Biochemist: The site on this Cellulomonas helix-turn-helix domain-containing protein mixes arginines, a histidine and a glutamate with hydrophobic side chains. How does an antibody cover such a surface while compensating the charges it takes out of water?

The target is: MNHYASPAGGDKSPQPLISGLEPLLSIETLAEYVGVPVVTIYRWRTEGKGPCATRIGRHLKFALSDVQAWLGTVREAAPGVERAGE

The starting Fv is: VH: EVQLVESGPALVKPTQTLTLTCSFSGFSLSNSNVIVSWIRQPPGKALEWLALIASKGSFEYITYSSSLKTRLTISKDTSKSQVVLTMTNMDPVDTATYYCAREVPIPDTDTAYFGLWGRGTLVTVSS VL: QPVLTQPPSASGTPGQRVTISCSGSSSNIGGYLVSWYQQVPGTAPKLLIYGDDERLSGVPDRFSGSKSATSASLAISGLQSEDEADYYCAAEDGSSDDDEVFGGGTKLTVL

Folding the sequences together gives this model.
Amino acid sequence: MNHYASPAGGDKSPQPLISGLEPLLSIETLAEYVGVPVVTIYRWRTEGKGPCATRIGRHLKFALSDVQAWLGTVREAAPGVERAGE
Amino acid sequence: EVQLVESGPALVKPTQTLTLTCSFSGFSLSNSNVIVSWIRQPPGKALEWLALIASKGSFEYITYSSSLKTRLTISKDTSKSQVVLTMTNMDPVDTATYYCAREVPIPDTDTAYFGLWGRGTLVTVSS
Amino acid sequence: QPVLTQPPSASGTPGQRVTISCSGSSSNIGGYLVSWYQQVPGTAPKLLIYGDDERLSGVPDRFSGSKSATSASLAISGLQSEDEADYYCAAEDGSSDDDEVFGGGTKLTVL
């Protein structure tokens, strides 16, 4: 089931809902998704960490693919997976 | 030096459309990520934000005050280094000083502030 | 009516400390960074404080900002006659997509 992306607030025309177009998450939605306060995301960015973002108007927007790429960098291997070189 | 200057009519009759121009010097709409807002202030009253346009090259993002969005249009003219605000169906309560301002994002955050303001232009709406 | 509530006036004598409050809600001050602007009558506003408590370069250190929950505060210590002006808080309003909202303004009189 495709996820709908909402248009940015206040523009003159609504963004169409397009199947396959990845959603852009607000910083609030990202914070809720990963279970941290927004200020923690600010701290990540100050430290050069966290998902990449695009500034749209005043706000940071996060592509789902960038969030997933970032999650991959902090992912631990599944339990019981043999590490290389052991 | 970066400067913003508002221009437009000093007097508008009720029901007419107001057109205001914000002219820039010291930066370009084509080469930088620029956020420009319009803010108004009725005589002796508080500031009210109206609209913004964010511009980077051919990209633009526009939003309007929720209460006034049906009356407002903002656009840019990159070749003239100008931003234009149009407000329809003017009424005497719209008498105000109109400012353009450049917003400056706070690094690493989801917020901006109004860092540079024009001098403002008074628009009186009267028969 | 302004979404952010400020006292309409404040006063002090030279050398005193004056505090100007800005009351909002979780949808604005509680969730977004606050800025403060000074407006000398007949002139455009100018930024004093951004990011709740950061002074713009060139602003005297006698100006300070703070925030607690849904209320923000501008303090002016060592009050001087040139501080006589109108002061506005501002924040984004999350209950309306991208709206920026200002407080109603506080006229500061230096006695």
């Amino acid at each position: 089931m495709n996820h709908y992306a909402s248009p940015a607030g206040g523009d003159k025309s609504p963004q169409p809902l397009i199947s396959g177009l990845e959603p852009l998450l607000s910083i609030e939605t990202l914070a809720e998704y990963v279970g941290v306060p927004v200020v923690t995301i600010y701290r990540w960015r100050t430290e050069g960490k966290g998902p990449c973002a695009t500034r749209i108007g005043r706000h940071l927007k996060f592509a789902l693919s960038d969030v997933q790429a970032w999650l991959g960098t902090v992912r631990e291997a599944a339990p019981g997976v043999e590490r290389a070189g052991e | 030096e970066v400067q913003l200057v508002e221009s437009g009519p000093a007097l508008v009759k009720p029901t007419q459309t107001l057109t205001l121009t914000c002219s820039f010097s010291g930066f370009s709409l084509s080469n930088s990520n620029v956020i420009v807002s319009w803010i108004r202030q009725p005589p002796g009253k508080a500031l009210e934000w109206l609209a913004l346009i964010a511009s980077k090259g051919s990209f633009e993002y526009i939003t309007y005050s929720s209460s006034l969005k049906t009356r407002l249009t903002i656009s840019k003219d990159t070749s003239k280094s100008q931003v234009v605000l149009t407000m329809t169906n003017m009424d005497p309560v719209d008498t105000a000083t109109y400012y353009c301002a450049r917003e400056v994002p706070i690094p690493d955050t989801d917020t901006a502030y109004f860092g540079l303001w024009g001098r403002g232009t008074l628009v009186t709406v009267s028969s | 009516q302004p979404v952010l509530t400020q006292p309409p006036s404040a006063s002090g004598t030279p050398g005193q400390r004056v505090t100007i409050s800005c009351s909002g809600s979780s949808s604005n001050i509680g969730g977004y960074l606050v800025s403060w602007y000074q407006q000398v009558p007949g002139t455009a506003p100018k930024l004093l404080i951004y990011g709740d408590d950061e002074r713009l370069s060139g602003v005297p250190d006698r100006f300070s900002g703070s925030k607690s929950a849904t209320s923000a505060s501008l303090a002016i210590s060592g009050l001087q006659s040139e501080d006589e002006a109108d002061y506005y808080c501002a924040a984004e309003d999350g209950s309306s997509d991208d709206d920026e909202v200002f407080g109603g303004g506080t006229k500061l009189t230096v006695l």

Structural biologist: Everything I say about binding, structures and outcomes alike, is computed rather than measured. H: and L: mark the antibody's heavy and light chains, and unprefixed residues belong to the target. Numbering is sequential along each chain.

Biochemist: The first trial pairs H:D108N with L:G31R. What happens?

Structural biologist: H:Asp108, in CDR-H3, rests against Arg45 and Thr46, while L:Gly31, in CDR-L1, has no lasting contact. The pair is predicted to be beneficial and becomes the parent, the best design so far. H:Asn108 keeps the same neighbours, and L:Arg31 adds a salt bridge to Glu28, a hydrogen bond to Tyr42 and contact with Val38. Those additions could explain the gain, though neither mutation is tested alone.

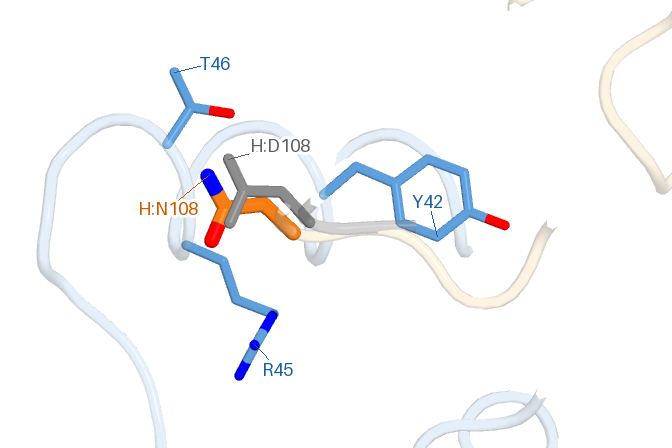
H:D108N, old side chain gray and new orange, with target Tyr42, Arg45 and Thr46 in blue. Only one of the repeated predictions is pictured each time, with dashes for its possible hydrogen bonds; a bond that most other predictions lack is treated as absent in the text.

Biochemist: What about H:T109L with H:D110E, both in CDR-H3?

Structural biologist: H:Thr109 touches Tyr42 and makes a backbone hydrogen bond to Arg55. H:Asp110 lies against Ile27, Tyr42 and His59, near the like charge of Glu28. The modelled interaction gets much weaker. H:Leu109 keeps its contacts and H:Glu110 bonds to the Leu60 backbone, but hydrogen bonds from L:Arg31 to Tyr42 and L:Asp98 to His59 disappear. The larger residues may unsettle the light chain's fit.

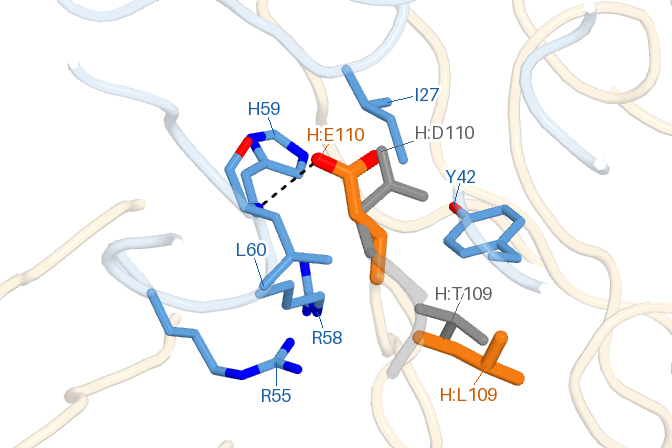
H:T109L and H:D110E with target Tyr42, Arg55 and Leu60.

Biochemist: And H:I35H with H:D110M?

Structural biologist: H:Ile35, in CDR-H1, grazes Gly57, and H:Asp110 sits against Ile27, Tyr42 and His59. This is predicted to be strongly deleterious. No reliable binding geometry emerges, so blaming the lost carboxylate is only a guess.

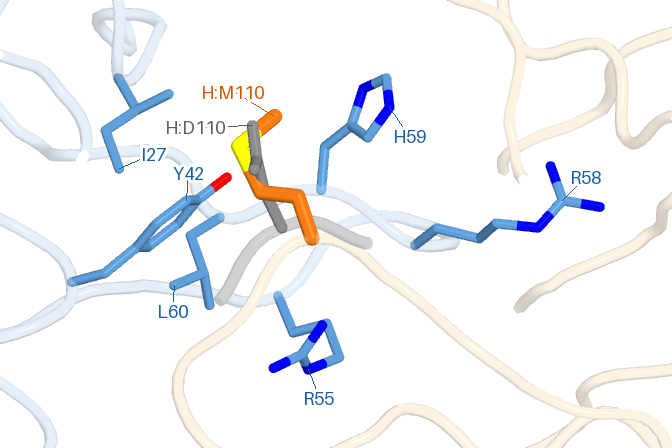
H:D110M with target Ile27, Tyr42 and His59.

Biochemist: How about H:A54K, H:D110W, L:E92W and L:D98S?

Structural biologist: Besides H:Asp110, this replaces H:Ala54, which brushes Gly57, and two CDR-L3 acids that each bond to Arg58 and His59. The modelled interaction gets much weaker, and the antibody's placement is uncertain. Removing three acids and adding a lysine probably suits an arginine-rich surface poorly.

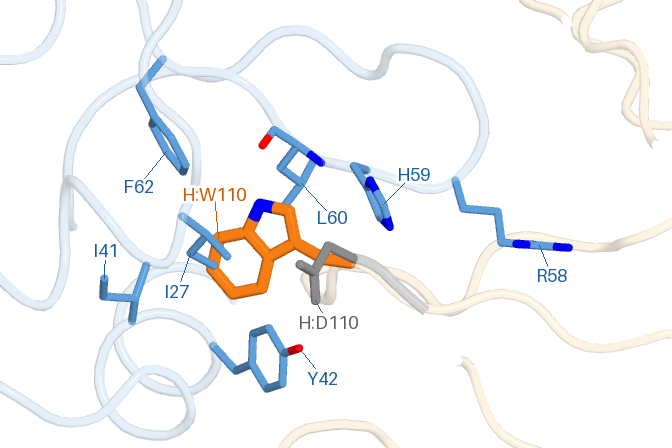
H:D110W, overlaid on the parent's pose, with target Ile27, Tyr42 and Leu60.

Biochemist: What do H:P105D and L:R31V do?

Structural biologist: H:Pro105, in CDR-H3, leans on Arg55, and L:Arg31 engages Glu28, Val38 and Tyr42. The pair is predicted to be deleterious. H:Asp105 gains a salt bridge to Arg55, but L:Val31 holds none of the arginine's contacts, and L:Glu92 loses its bridge to Arg58. One new ion pair apparently cannot repay those losses.

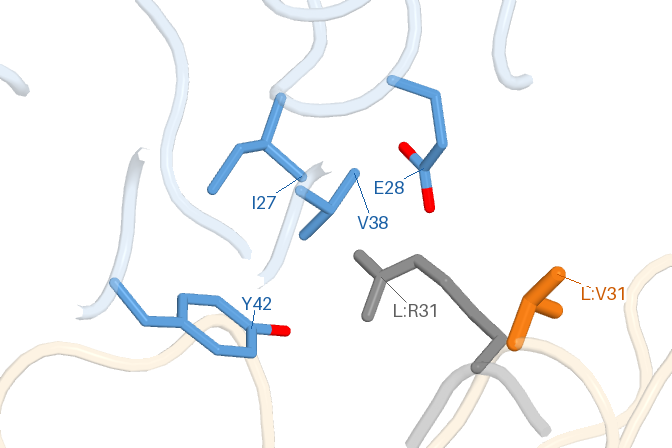
L:R31V with target Glu28, Val38 and Tyr42.

Biochemist: And the trial with H:Y61I, H:E103S, L:E92M and L:D97E?

Structural biologist: H:Tyr61, in CDR-H2, covers Ile56 and Gly57. H:Glu103 and L:Glu92 both form salt bridges with Arg58, while L:Asp97 has no stable partner. The modelled interaction becomes far weaker. H:Ile61 reaches only Ile56, H:Ser103 and L:Glu97 hold nothing, and L:Met92 merely lies against Arg58 and His59. Depriving Arg58 of two countercharges is a likely cost.

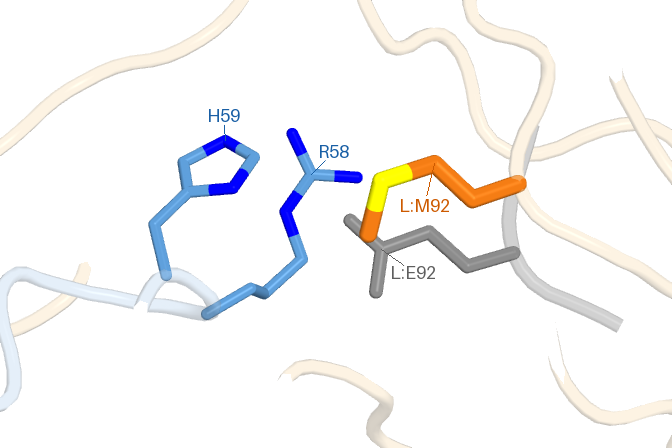
L:E92M with target Arg58 and His59.

Biochemist: What follows from H:V34I, H:T109G, H:A112D and L:E100L?

Structural biologist: H:Val34 has no regular contact, H:Thr109 meets Tyr42 and Arg55, H:Ala112 touches Arg58, and L:Glu100 pairs with that arginine's charge. The set is predicted to be strongly deleterious, with no dependable structure. Glycine may loosen CDR-H3, and leucine cannot form the salt bridge.

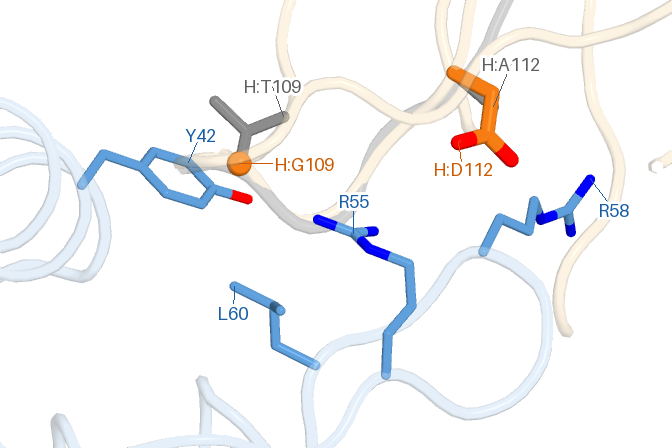
H:T109G and H:A112D with target Tyr42, Arg55 and Arg58.

Biochemist: How do H:N33R, H:A54S, H:P105V and H:D110E fare?

Structural biologist: H:Asn33 skims Arg55 and H:Ala54 skims Gly57. H:Pro105 rests on Arg55, and H:Asp110 on Ile27, Tyr42 and His59. The combination is predicted to be neutral, so the parent stays. H:Arg33 meets Arg55, H:Ser54 has no firm contact, H:Val105 meets Arg58, and H:Glu110 hydrogen-bonds to Tyr42 and the Leu60 backbone. Losing the bridge from H:Glu103 to Arg58 and the bond from L:Asp98 to His59 may cancel the gains.

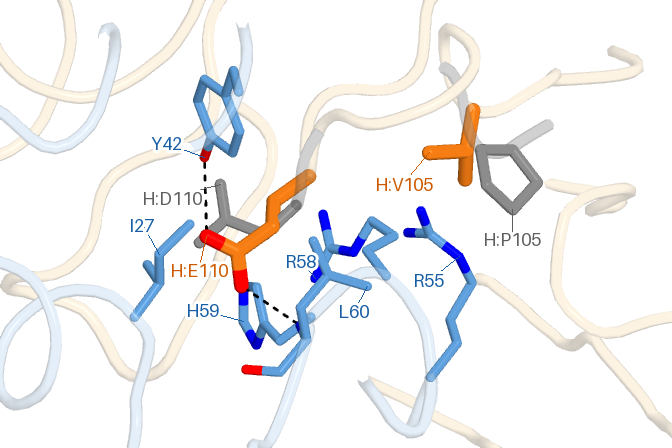
H:P105V and H:D110E with target Tyr42, Arg58 and Leu60.

Biochemist: What of H:A54G with L:D98N?

Structural biologist: H:Ala54 only just reaches Gly57, while L:Asp98 hydrogen-bonds to His59 and, through its backbone, to Arg58. The modelled interaction gets weaker. H:Gly54 loses touch, and L:Asn98 keeps the backbone bond but only rests against His59. H:Glu103 also loses its bridge to Arg58, so poorer polar pairing is a plausible cause.

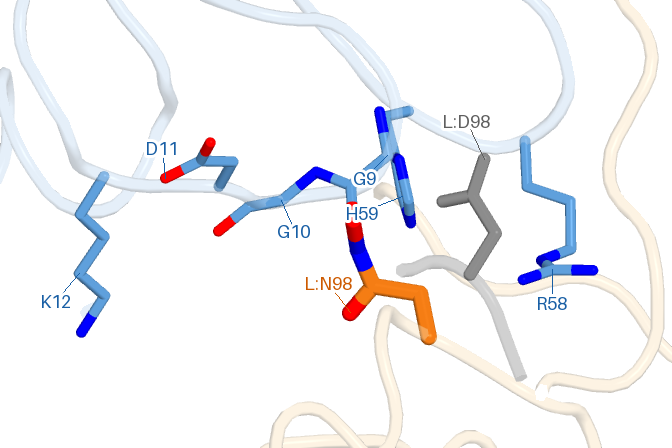
L:D98N with target Lys12, Arg58 and His59.

Biochemist: And H:D110F with L:D97G?

Structural biologist: H:Asp110 adjoins Ile27, Tyr42 and His59, whereas L:Asp97 has no consistent contact. This is predicted to be highly deleterious, and the pose is unresolved. Despite the hydrophobic neighbours, a phenyl ring may be too bulky or too nonpolar here.

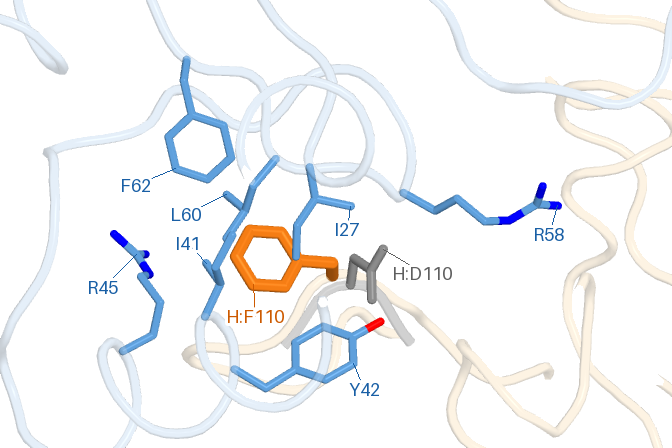
H:D110F with target Ile27, Tyr42 and Leu60.

Biochemist: What about H:I35W, H:N108L, H:D110T and L:E92A?

Structural biologist: H:Ile35 grazes Gly57, H:Asn108 meets Arg45 and Thr46, H:Asp110 has those same three neighbours, and L:Glu92 bonds to Arg58 and His59. The modelled interaction gets much weaker. Two interface acids go, which may matter, but there is no trustworthy pose to show it.

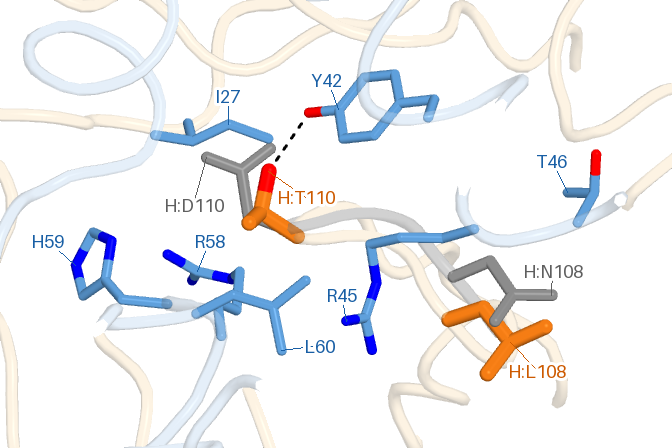
H:N108L and H:D110T with target Tyr42, Arg45 and Thr46.

Biochemist: How does the trial with H:P105Y, H:T109I, H:A112E and L:R31Y go?

Structural biologist: The three heavy-chain residues together contact Arg55, Tyr42 and Arg58, and L:Arg31 bridges to Glu28. These mutations are predicted to be strongly deleterious. The complex cannot be modelled confidently, leaving crowding and the loss of that bridge as conjectures.

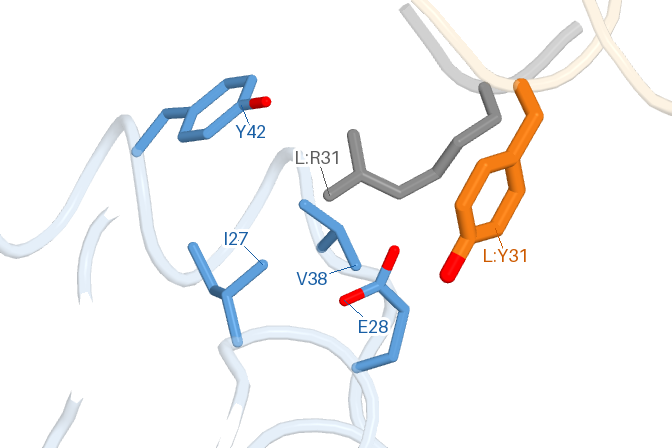
L:R31Y, overlaid on the parent's pose, with target Glu28, Val38 and Tyr42.

Biochemist: And H:E103R with L:D98S?

Structural biologist: H:Glu103 pairs with Arg58, and L:Asp98 bonds to Arg58 and His59. The modelled interaction becomes far weaker, with no settled arrangement. A positive charge facing Arg58 would be expected to repel it, although the serine may contribute too.

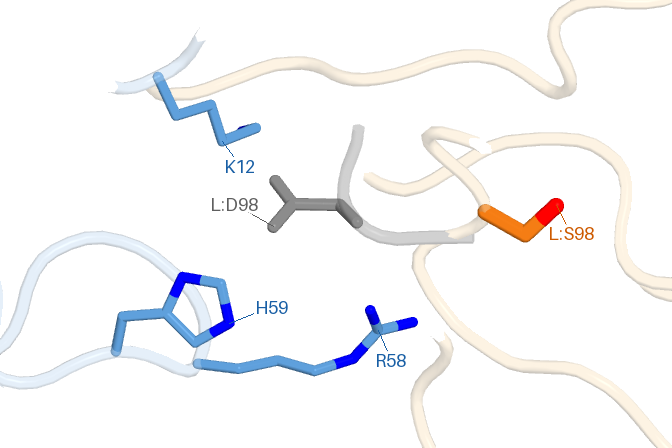
L:D98S, overlaid on the parent's pose, with target Lys12, Arg58 and His59.

Biochemist: What about H:P105V, H:T109L, H:D110E and H:A112S?

Structural biologist: In the parent, still the design from the first trial, these CDR-H3 residues touch Ile27, Tyr42, Arg55, Arg58 and His59. The set is predicted to be beneficial and becomes the new parent. H:Val105 spans Arg55 and Arg58, H:Leu109 keeps the threonine's contacts, and H:Ser112 brushes Arg58. H:Glu110 hydrogen-bonds to Tyr42 and the Leu60 backbone, with its charge no longer close to Glu28, and H:Asn108 gains a backbone bond to Arg45.

By themselves, H:T109L and H:D110E are predicted to be strongly deleterious, so H:P105V, H:A112S or both make the difference. Perhaps they let the loop seat the larger residues while preserving the light chain's hydrogen bonds.

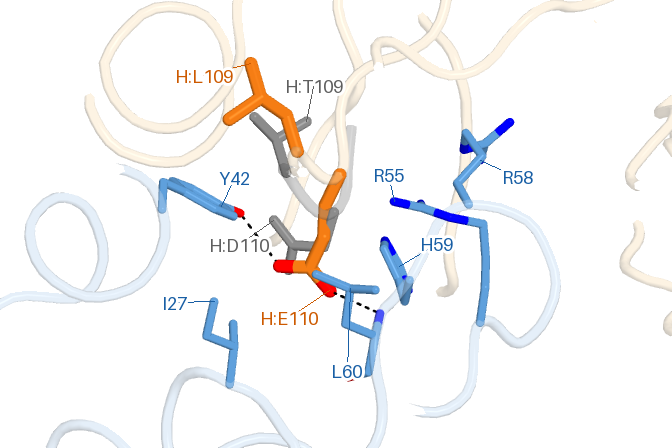
H:T109L and H:D110E with target Ile27, Tyr42 and Leu60.

Biochemist: And H:K56R with H:T111S?

Structural biologist: Neither H:Lys56, in CDR-H2, nor H:Thr111, in CDR-H3, has a persistent target contact. The modelled interaction gets stronger, and both mutations are kept. Their replacements have no such contact either, so the contacts do not explain the gain.

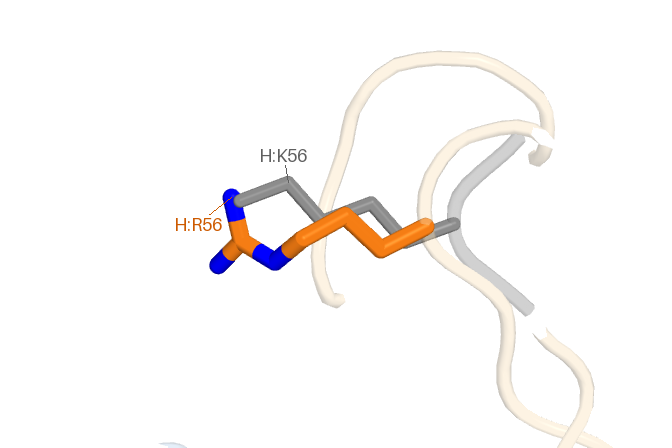
H:K56R, with no target residue near enough to draw.

Biochemist: Which design is best overall?

Structural biologist: That one, with a modelled interaction far stronger than at the start. It carries H:K56R, H:P105V, H:D108N, H:T109L, H:D110E, H:T111S, H:A112S and L:G31R. Its interface is confidently predicted, with H:Ser112 now hydrogen-bonding to Arg58.

Its sequence is: VH: EVQLVESGPALVKPTQTLTLTCSFSGFSLSNSNVIVSWIRQPPGKALEWLALIASRGSFEYITYSSSLKTRLTISKDTSKSQVVLTMTNMDPVDTATYYCAREVVIPNLESSYFGLWGRGTLVTVSS VL: QPVLTQPPSASGTPGQRVTISCSGSSSNIGRYLVSWYQQVPGTAPKLLIYGDDERLSGVPDRFSGSKSATSASLAISGLQSEDEADYYCAAEDGSSDDDEVFGGGTKLTVL

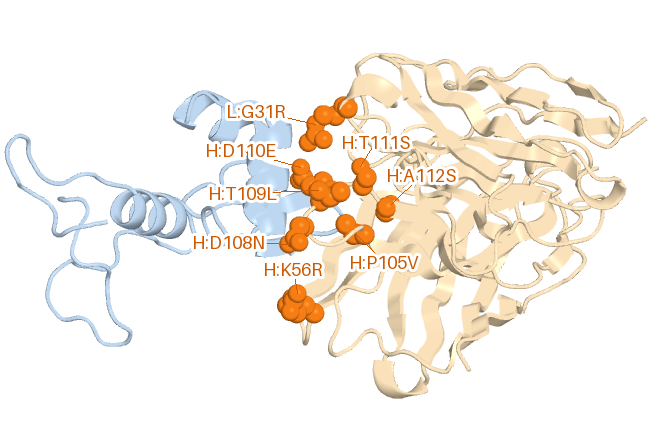
The final complex, target pale blue and antibody pale orange, with side chains that differ from the start as orange spheres.

Biochemist: So what does this target want from a binder?

Structural biologist: The predictions favor acids around Arg58 and His59, supplied by H:Glu103, L:Glu92, L:Asp98 and L:Glu100, and a long positive side chain, L:Arg31, reaching Glu28 and Tyr42. Aromatic H:Phe59 and H:Tyr61 cover Ile56, while H:Asn108 and H:Leu109 provide packing and backbone hydrogen bonds. At H:110 they favor a carboxylate, with glutamate doing best alongside H:Val105, H:Leu109 and a small H:Ser112.

They disfavor stripping or reversing the charges around Arg58, replacing L:Arg31, and putting an uncharged residue at H:110 or an acid at H:112. Each of these lessons comes from combined mutations, so it may depend on the neighbouring residues, especially in CDR-H3.